# Side-chain replacements in a minibinder against a YpoC-like protein

The target is a YpoC-like domain-containing protein from Planococcus.

Target sequence: MMLSRKSIDQAVSPFYEDWANVGHEIQSCFQRQAGDCRELIEHGYQIYEALRTTLDEMFGNTAPSPLNENERLEFVRNSKSAHAASRQLEQLFGELKKKIARIKIGYPAE

Starting binder sequence: LRPAERQRKERKIIRLEKAAIEEYREWGRSVRRRRAKAGGGARDRADDLLDYIQNAIDALKVDLRRAKALP

A model of the two together, with the target as the first chain:
């Protein structure tokens, strides 16, 4: 396995593109009379889990993780409020993005 | 949007924001109960989470004020 900032970015960016799209749909759902806002949040959760798996495969025991990740993901799954779950999921994605940016510095550009 | 339709949407947004605030408050209460029994690293993690939860509630309150101020 050969890691570089470029290969890390190539592996990670599709997940953030997918999350950006789902996040927009969630906000639209909250502003409209959509009956599937919870399904969109589940989709975002699955994107996060797939990203988690990819990072674990790439970095092993040193894979970056937000503080309290498991408990916060439990909140996403168990919250009675779709709005609260969605906000938590957005924060998890954002924090993880920052941690990925930091860990990349230890790898060659290409 | 017609005035009545806009008002219904504003009320829906307010309800969603209030429900989210209450979910975070309930989560905070659960974490405080756990923190009371915790020591060492578990207590530190609970403290970090409580700070996060309070910040999330504060941000939701800003959103709630904006929703109530809409015409």
């Amino acid at each position: 396995m050969m890691l570089s900032r470029k290969s890390i970015d190539q592996a990670v960016s599709p997940f953030y593109e997918d999350w950006a799209n789902v996040g927009h749909e969630i906000q639209s759902c909250f502003q409209r009379q959509a009956g599937d806002c919870r399904e969109l949040i589940e989709h975002g959760y699955q994107i996060y889990e797939a990203l988690r798996t990819t990072l674990d495969e790439m970095f092993g025991n040193t894979a970056p993780s937000p503080l309290n990740e498991n408990e916060r993901l439990e909140f996403v799954r168990n919250s009675k409020s779709a709005h609260a779950a969605s906000r938590q999921l957005e924060q998890l994605f954002g924090e993880l993005k920052k941690k990925i940016a930091r860990i990349k510095i230890g790898y060659p550009a290409e | 949007l017609r005035p009545a339709e806009r008002q219904r949407k504003e009320r829906k947004i307010i309800r969603l924001e209030k429900a989210a605030i209450e979910e975070y408050r309930e989560w905070g209460r659960s974490v405080r109960r756990r923190r009371a029994k915790a020591g060492g690293g578990a207590r530190d993690r609970a403290d970090d989470l409580l700070d996060y939860i309070q910040n999330a509630i504060d941000a939701l309150k800003v959103d709630l004020r904006r929703a109530k101020a809409l015409p």

All structures and binding changes described here are computational predictions, not experimental observations.

## L49Y

The L49Y mutant is predicted to perform worse than the starting design, our initial reference. In the binder's second helix, L49 rests against target N68 and R72. Tyrosine keeps both and adds packing and a hydrogen bond with target E71. The contacts alone do not explain the loss, though the larger ring may fit awkwardly.

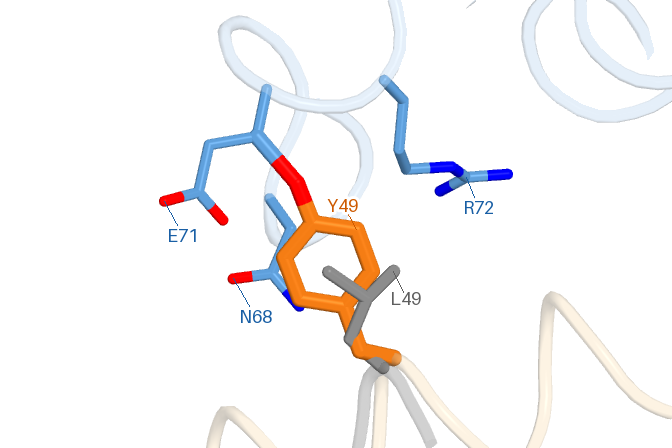
L49Y beside target N68, E71 and R72, with the old side chain gray, the new one orange and target residues blue. Throughout, dashed lines are the polar contacts of just the one model drawn; the description keeps to bonds found in a majority of the models.

## E23S+A59Y

As for E23S+A59Y, the modelled binder binds about as well as before. In the first helix, serine trades glutamate's contacts with target F75, K80 and S81 for a hydrogen bond to S79. In the second, Y59 packs against target R87, which alanine only grazes. A gain may offset a loss, but the pair cannot tell us, and neither replacement is kept.

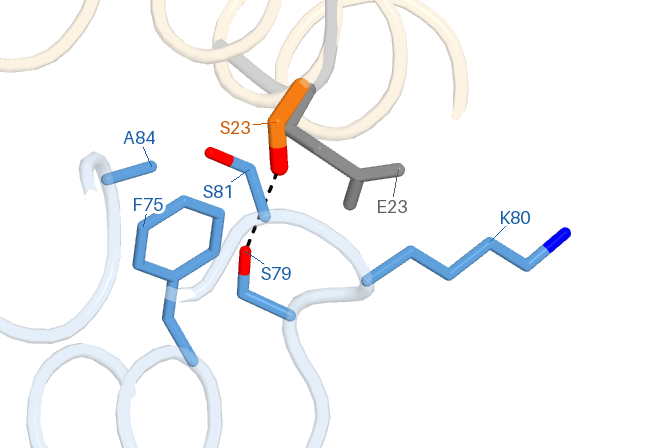
E23S with target F75, S79, K80, S81 and A84.

## V31K

With V31K, the binder is expected to hold the target far less firmly. V31, in the first helix, only brushes target E71. Lysine might seem a natural partner for that acid, yet the mutant cannot be placed reliably on the target, so the cause remains unclear.

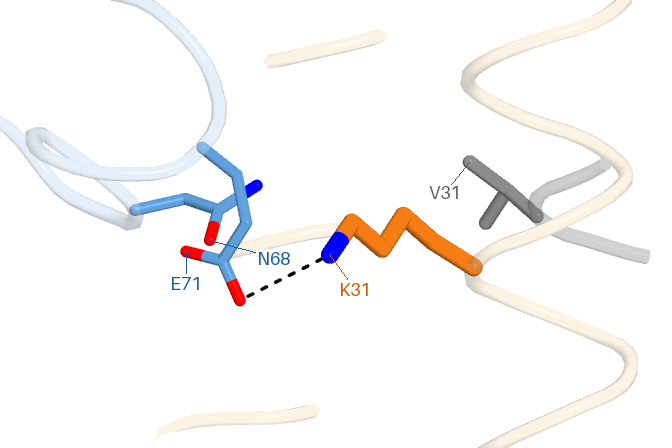
V31K near target N68 and E71.

## E23F

The computed binding outlook for E23F is strongly negative. Binder E23 lies against target F75, K80 and S81 and hydrogen-bonds to the K80 backbone. The mutant has no dependable bound structure, but a rigid ring that cannot make this bond plausibly suits the target loop poorly.

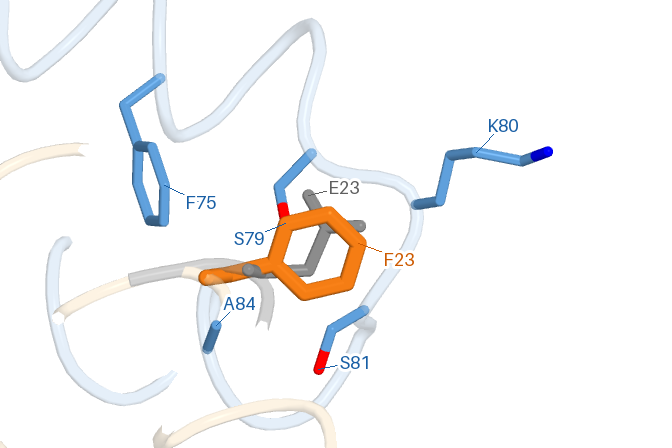
E23F with target F75, S79, K80, S81 and A84.

## A20L

Set against the reference, A20L is predicted to be a much weaker binder. A20, in the first helix, sits against target H83 and A84, while the leucine mutant finds no convincing placement. Alanine probably allows a close approach that a larger side chain obstructs.

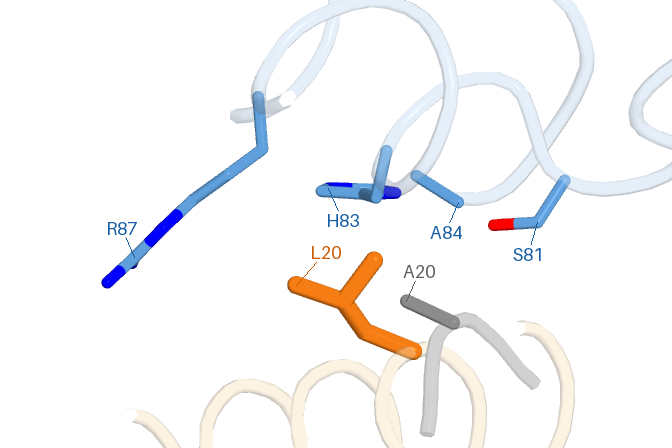
A20L with target S81, H83, A84 and R87.

## L60F

L60F is computed to preserve affinity. Leucine in the second helix contacts target R87; phenylalanine also reaches H83, and binder E17 gains a hydrogen bond to that histidine. The ring seems to fit without offering an advantage, so the starting design remains the reference.

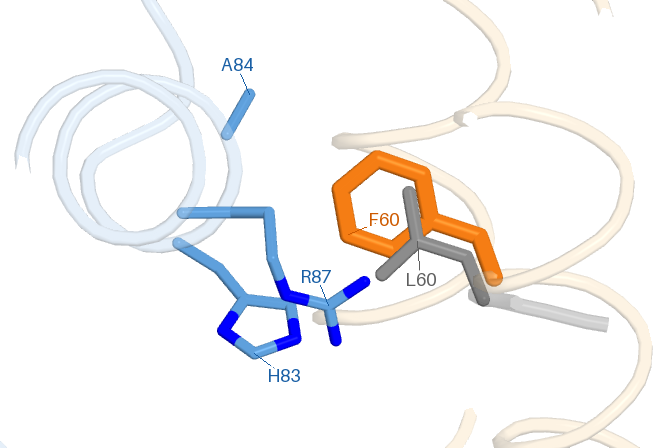
L60F with target H83, A84 and R87.

## E17M

Against the target, E17M is predicted to perform far better, and it becomes the reference. Glutamate in the first helix hardly reaches target H83, whereas methionine packs against it. A flexible, nonpolar chain probably covers the ring without the cost of stripping water from a charge.

Other contacts shift too. Binder L16 now meets target H83, binder E23 meets target S79, and binder Y24 gains a hydrogen bond to target Q88. Binder Y52 and L60 lose their packing against target Q88 and R87, respectively.

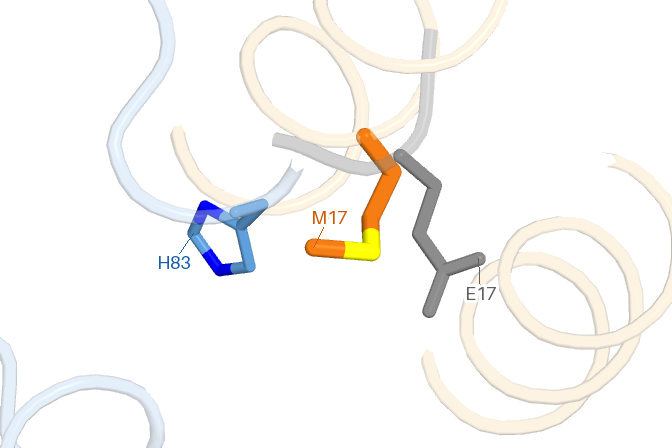
E17M beside target H83.

## K9R

As for K9R, the binder ends up with better predicted binding, and the replacement joins M17 in the reference. Both side chains lean on target Q33 from the first helix. Arginine's broad, flat end may suit the glutamine better, but the unchanged contact does not establish why.

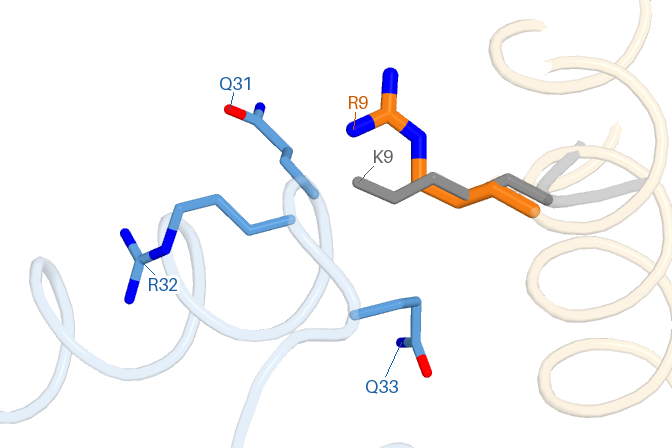
K9R with target Q31, R32 and Q33.

## Y24L

With Y24L, the modelled binder holds the target about as firmly. Leucine retains this first-helix position's packing against target F75 and A84, but gives up R87 and the hydrogen bonds to A84 and Q88. Nonpolar coverage may therefore matter more here than the hydroxyl. The reference keeps tyrosine.

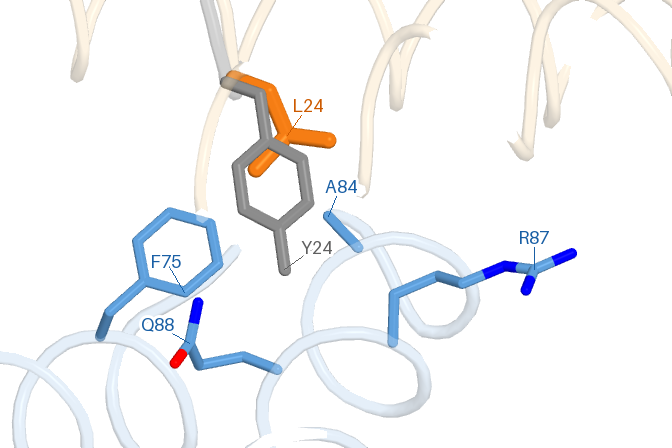
Y24L with target F75, A84, R87 and Q88.

## D63S

The predicted binding outlook for D63S is negative, so aspartate stays. D63, in the second helix, forms a salt bridge with target R87, which serine scarcely touches. Binder Y52 also loses its packing against target Q91. Removal of the charge pair is the simplest explanation.

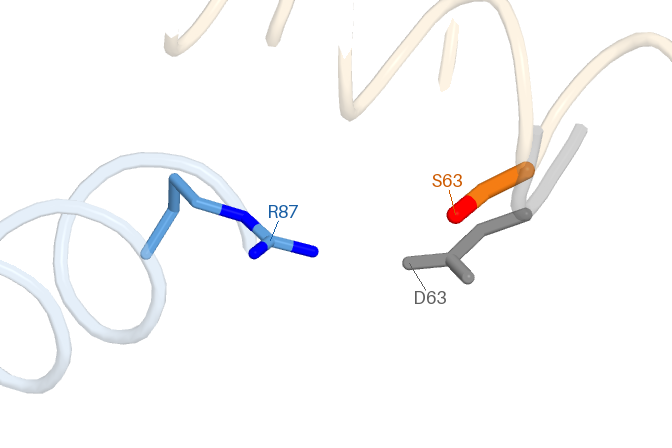
D63S beside target R87.

## M17L+Y52A

Set against the reference, M17L+Y52A is a stronger predicted binder, and both replacements are carried forward. Leucine preserves the nonpolar contact with target H83. In the second helix, alanine gives up tyrosine's side-chain contacts with target R72, Q91 and E95, while its backbone still hydrogen-bonds to Q91.

Binder A56 and L60 now pack against target R87, and the A56 backbone bonds to target Q91, although binder W27 loses packing against target E71 and Q88. Removing the tyrosine may let the second helix settle closer, but neither replacement is tested alone, so the credit belongs to the pair.

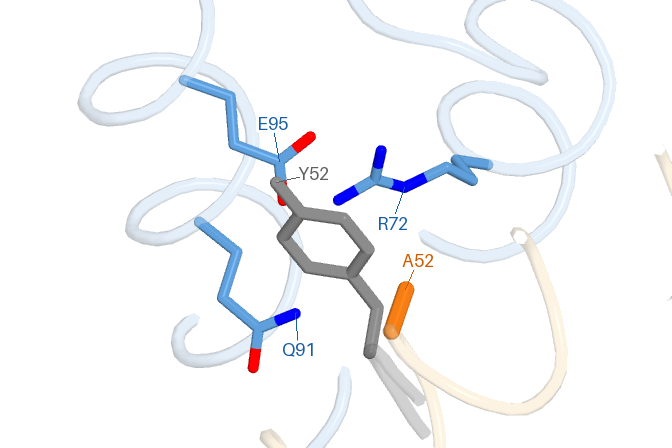
Y52A with target R72, Q91 and E95.

## R45Q+V62K

R45Q+V62K is modelled as affinity-preserving and is not kept. Both positions lie in the second helix. Position 45 bonds to target N68 through its backbone, which glutamine supplies equally well, and neither residue at 62 touches the target consistently. Binder W27 regains its lost packing while A56 loses its bond to target Q91.

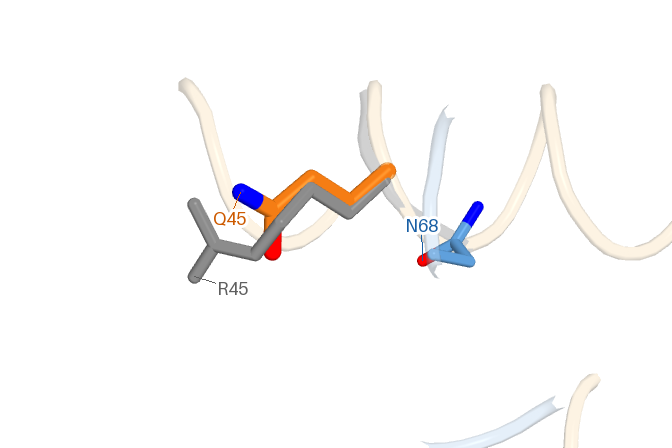
R45Q beside target N68.

## I13L

I13L is expected to perform on par with the reference, which stays unchanged. Isoleucine in the first helix rests on target Q33, whereas leucine only skims Q33 and H83. A new hydrogen bond from the binder's R9 backbone to target Q33 may compensate.

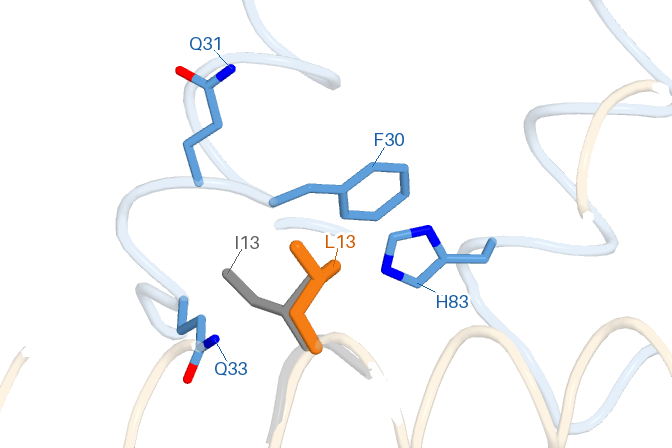
I13L with target F30, Q31, Q33 and H83.

## E23A

As for E23A, predicted binding ends up worse, and glutamate stays. In the reference, E23 packs against target F75 and S79 and hydrogen-bonds to S79 and the backbone of K80 and S81. Alanine makes only glancing contacts, and binder R9 and A56 also lose packing, though W27 gains some.

The earlier serine mutant, albeit accompanied by A59Y, retains a hydrogen bond to this loop. Neither alanine nor phenylalanine can offer one from its side chain, which suggests that the loop favors a polar partner.

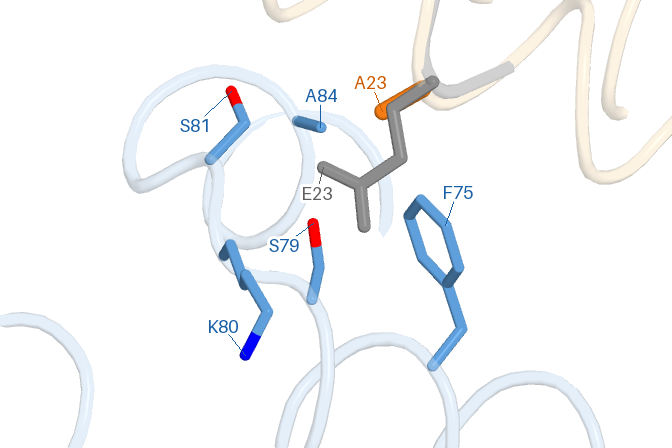
E23A with target F75, S79, K80, S81 and A84.

## R2S

The computed binding outlook for R2S is neutral, and the reference stands. Position 2 lies in a loop at the binder's start, where neither side chain makes lasting contact with the target. Binder R9 loses its packing against target R32 at no evident cost.

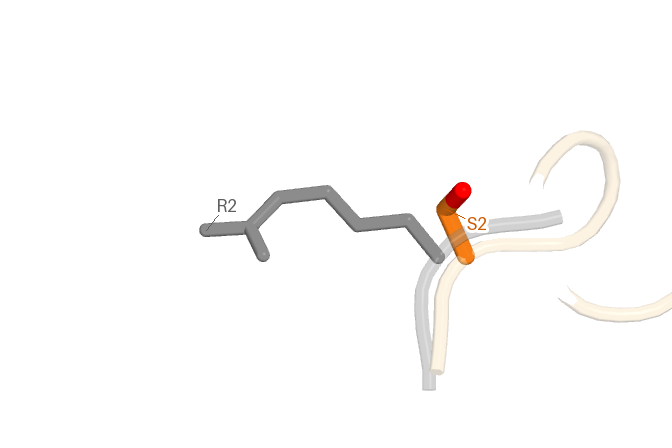
R2S, with no target residue near enough to be drawn.

## R34A

With R34A, the binder is predicted to hold the target about as firmly, and the replacement is not adopted. Alanine removes a salt bridge between the first helix and target E71. Compare this with D63S: salt bridges differ in value, perhaps because water replaces some charged partners more readily than others.

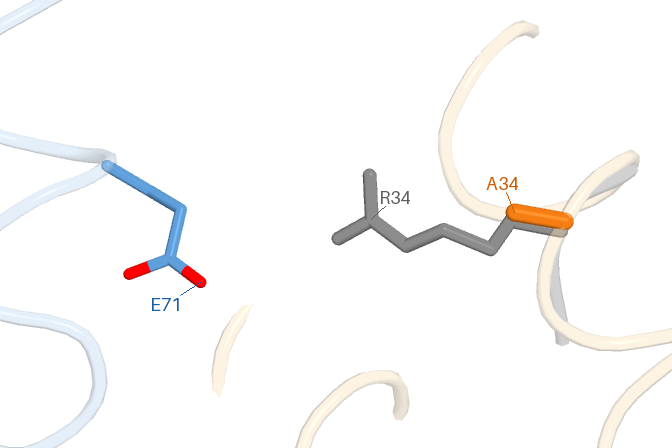
R34A beside target E71.

## I13K+D48M

Set against the reference, I13K+D48M is a roughly equivalent binder in the prediction and is not kept. Lysine only grazes target Q31 and Q33, while the binder's R9 backbone again bonds to Q33. In the second helix, methionine contacts target L67 as aspartate does. Pairing nonpolar side chains looks attractive, but brings no net gain in this combination.

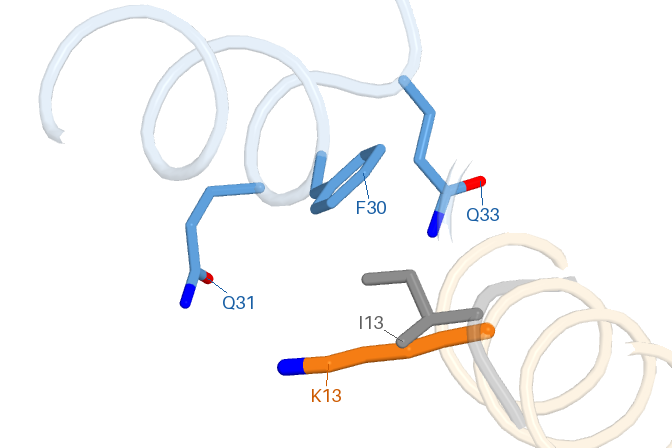
I13K with target F30, Q31 and Q33.

## I13T

I13T is computed to preserve affinity, leaving the reference unchanged. Threonine exchanges packing against target Q33 for a hydrogen bond, and the bond from the binder's R9 backbone reappears. This glutamine seems to accept either polar or nonpolar neighbors.

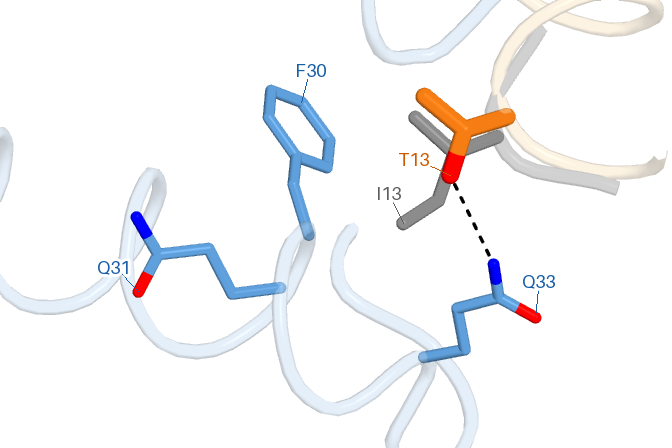
I13T with target F30, Q31 and Q33.

## The final design and what the target favors

The best design overall is K9R+E17L+Y52A, predicted to bind far better than the start.

Final binder sequence: LRPAERQRRERKIIRLLKAAIEEYREWGRSVRRRRAKAGGGARDRADDLLDAIQNAIDALKVDLRRAKALP

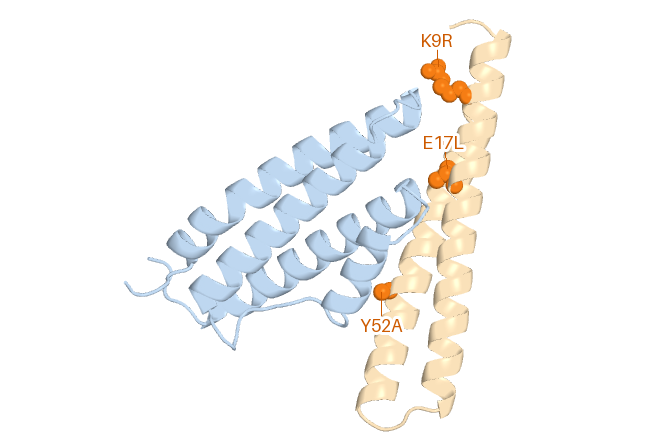
The final complex, with the target pale blue, the binder pale orange and the side chains that differ from the start as orange spheres.

Along the binder's first helix, the predictions favor methionine or leucine at 17 against target H83, a small alanine at 20, and a hydrogen-bonding residue such as glutamate at 23 facing the target's S79–S81 loop. Position 24 can cover target F75 and A84 with either tyrosine or leucine, and arginine is preferred to lysine at 9. Binder W27 also sits in the interface but is never varied.

Along the second helix, they favor leucine over tyrosine at 49 and alanine at 52, at least alongside L17, with binder A56, A59 and L60 gathered around target R87. Aspartate is preferred to serine at 63, although its salt bridge is not among the final model's contacts. Binder positions 2, 13, 34, 45, 48, 60 and 62 tolerate the replacements tried.

The predictions argue against glutamate at 17, added bulk at 20, nonpolar side chains at 23 and lysine at 31. Overall, they favor close nonpolar packing around target H83 and A84, together with a polar partner for the neighboring loop.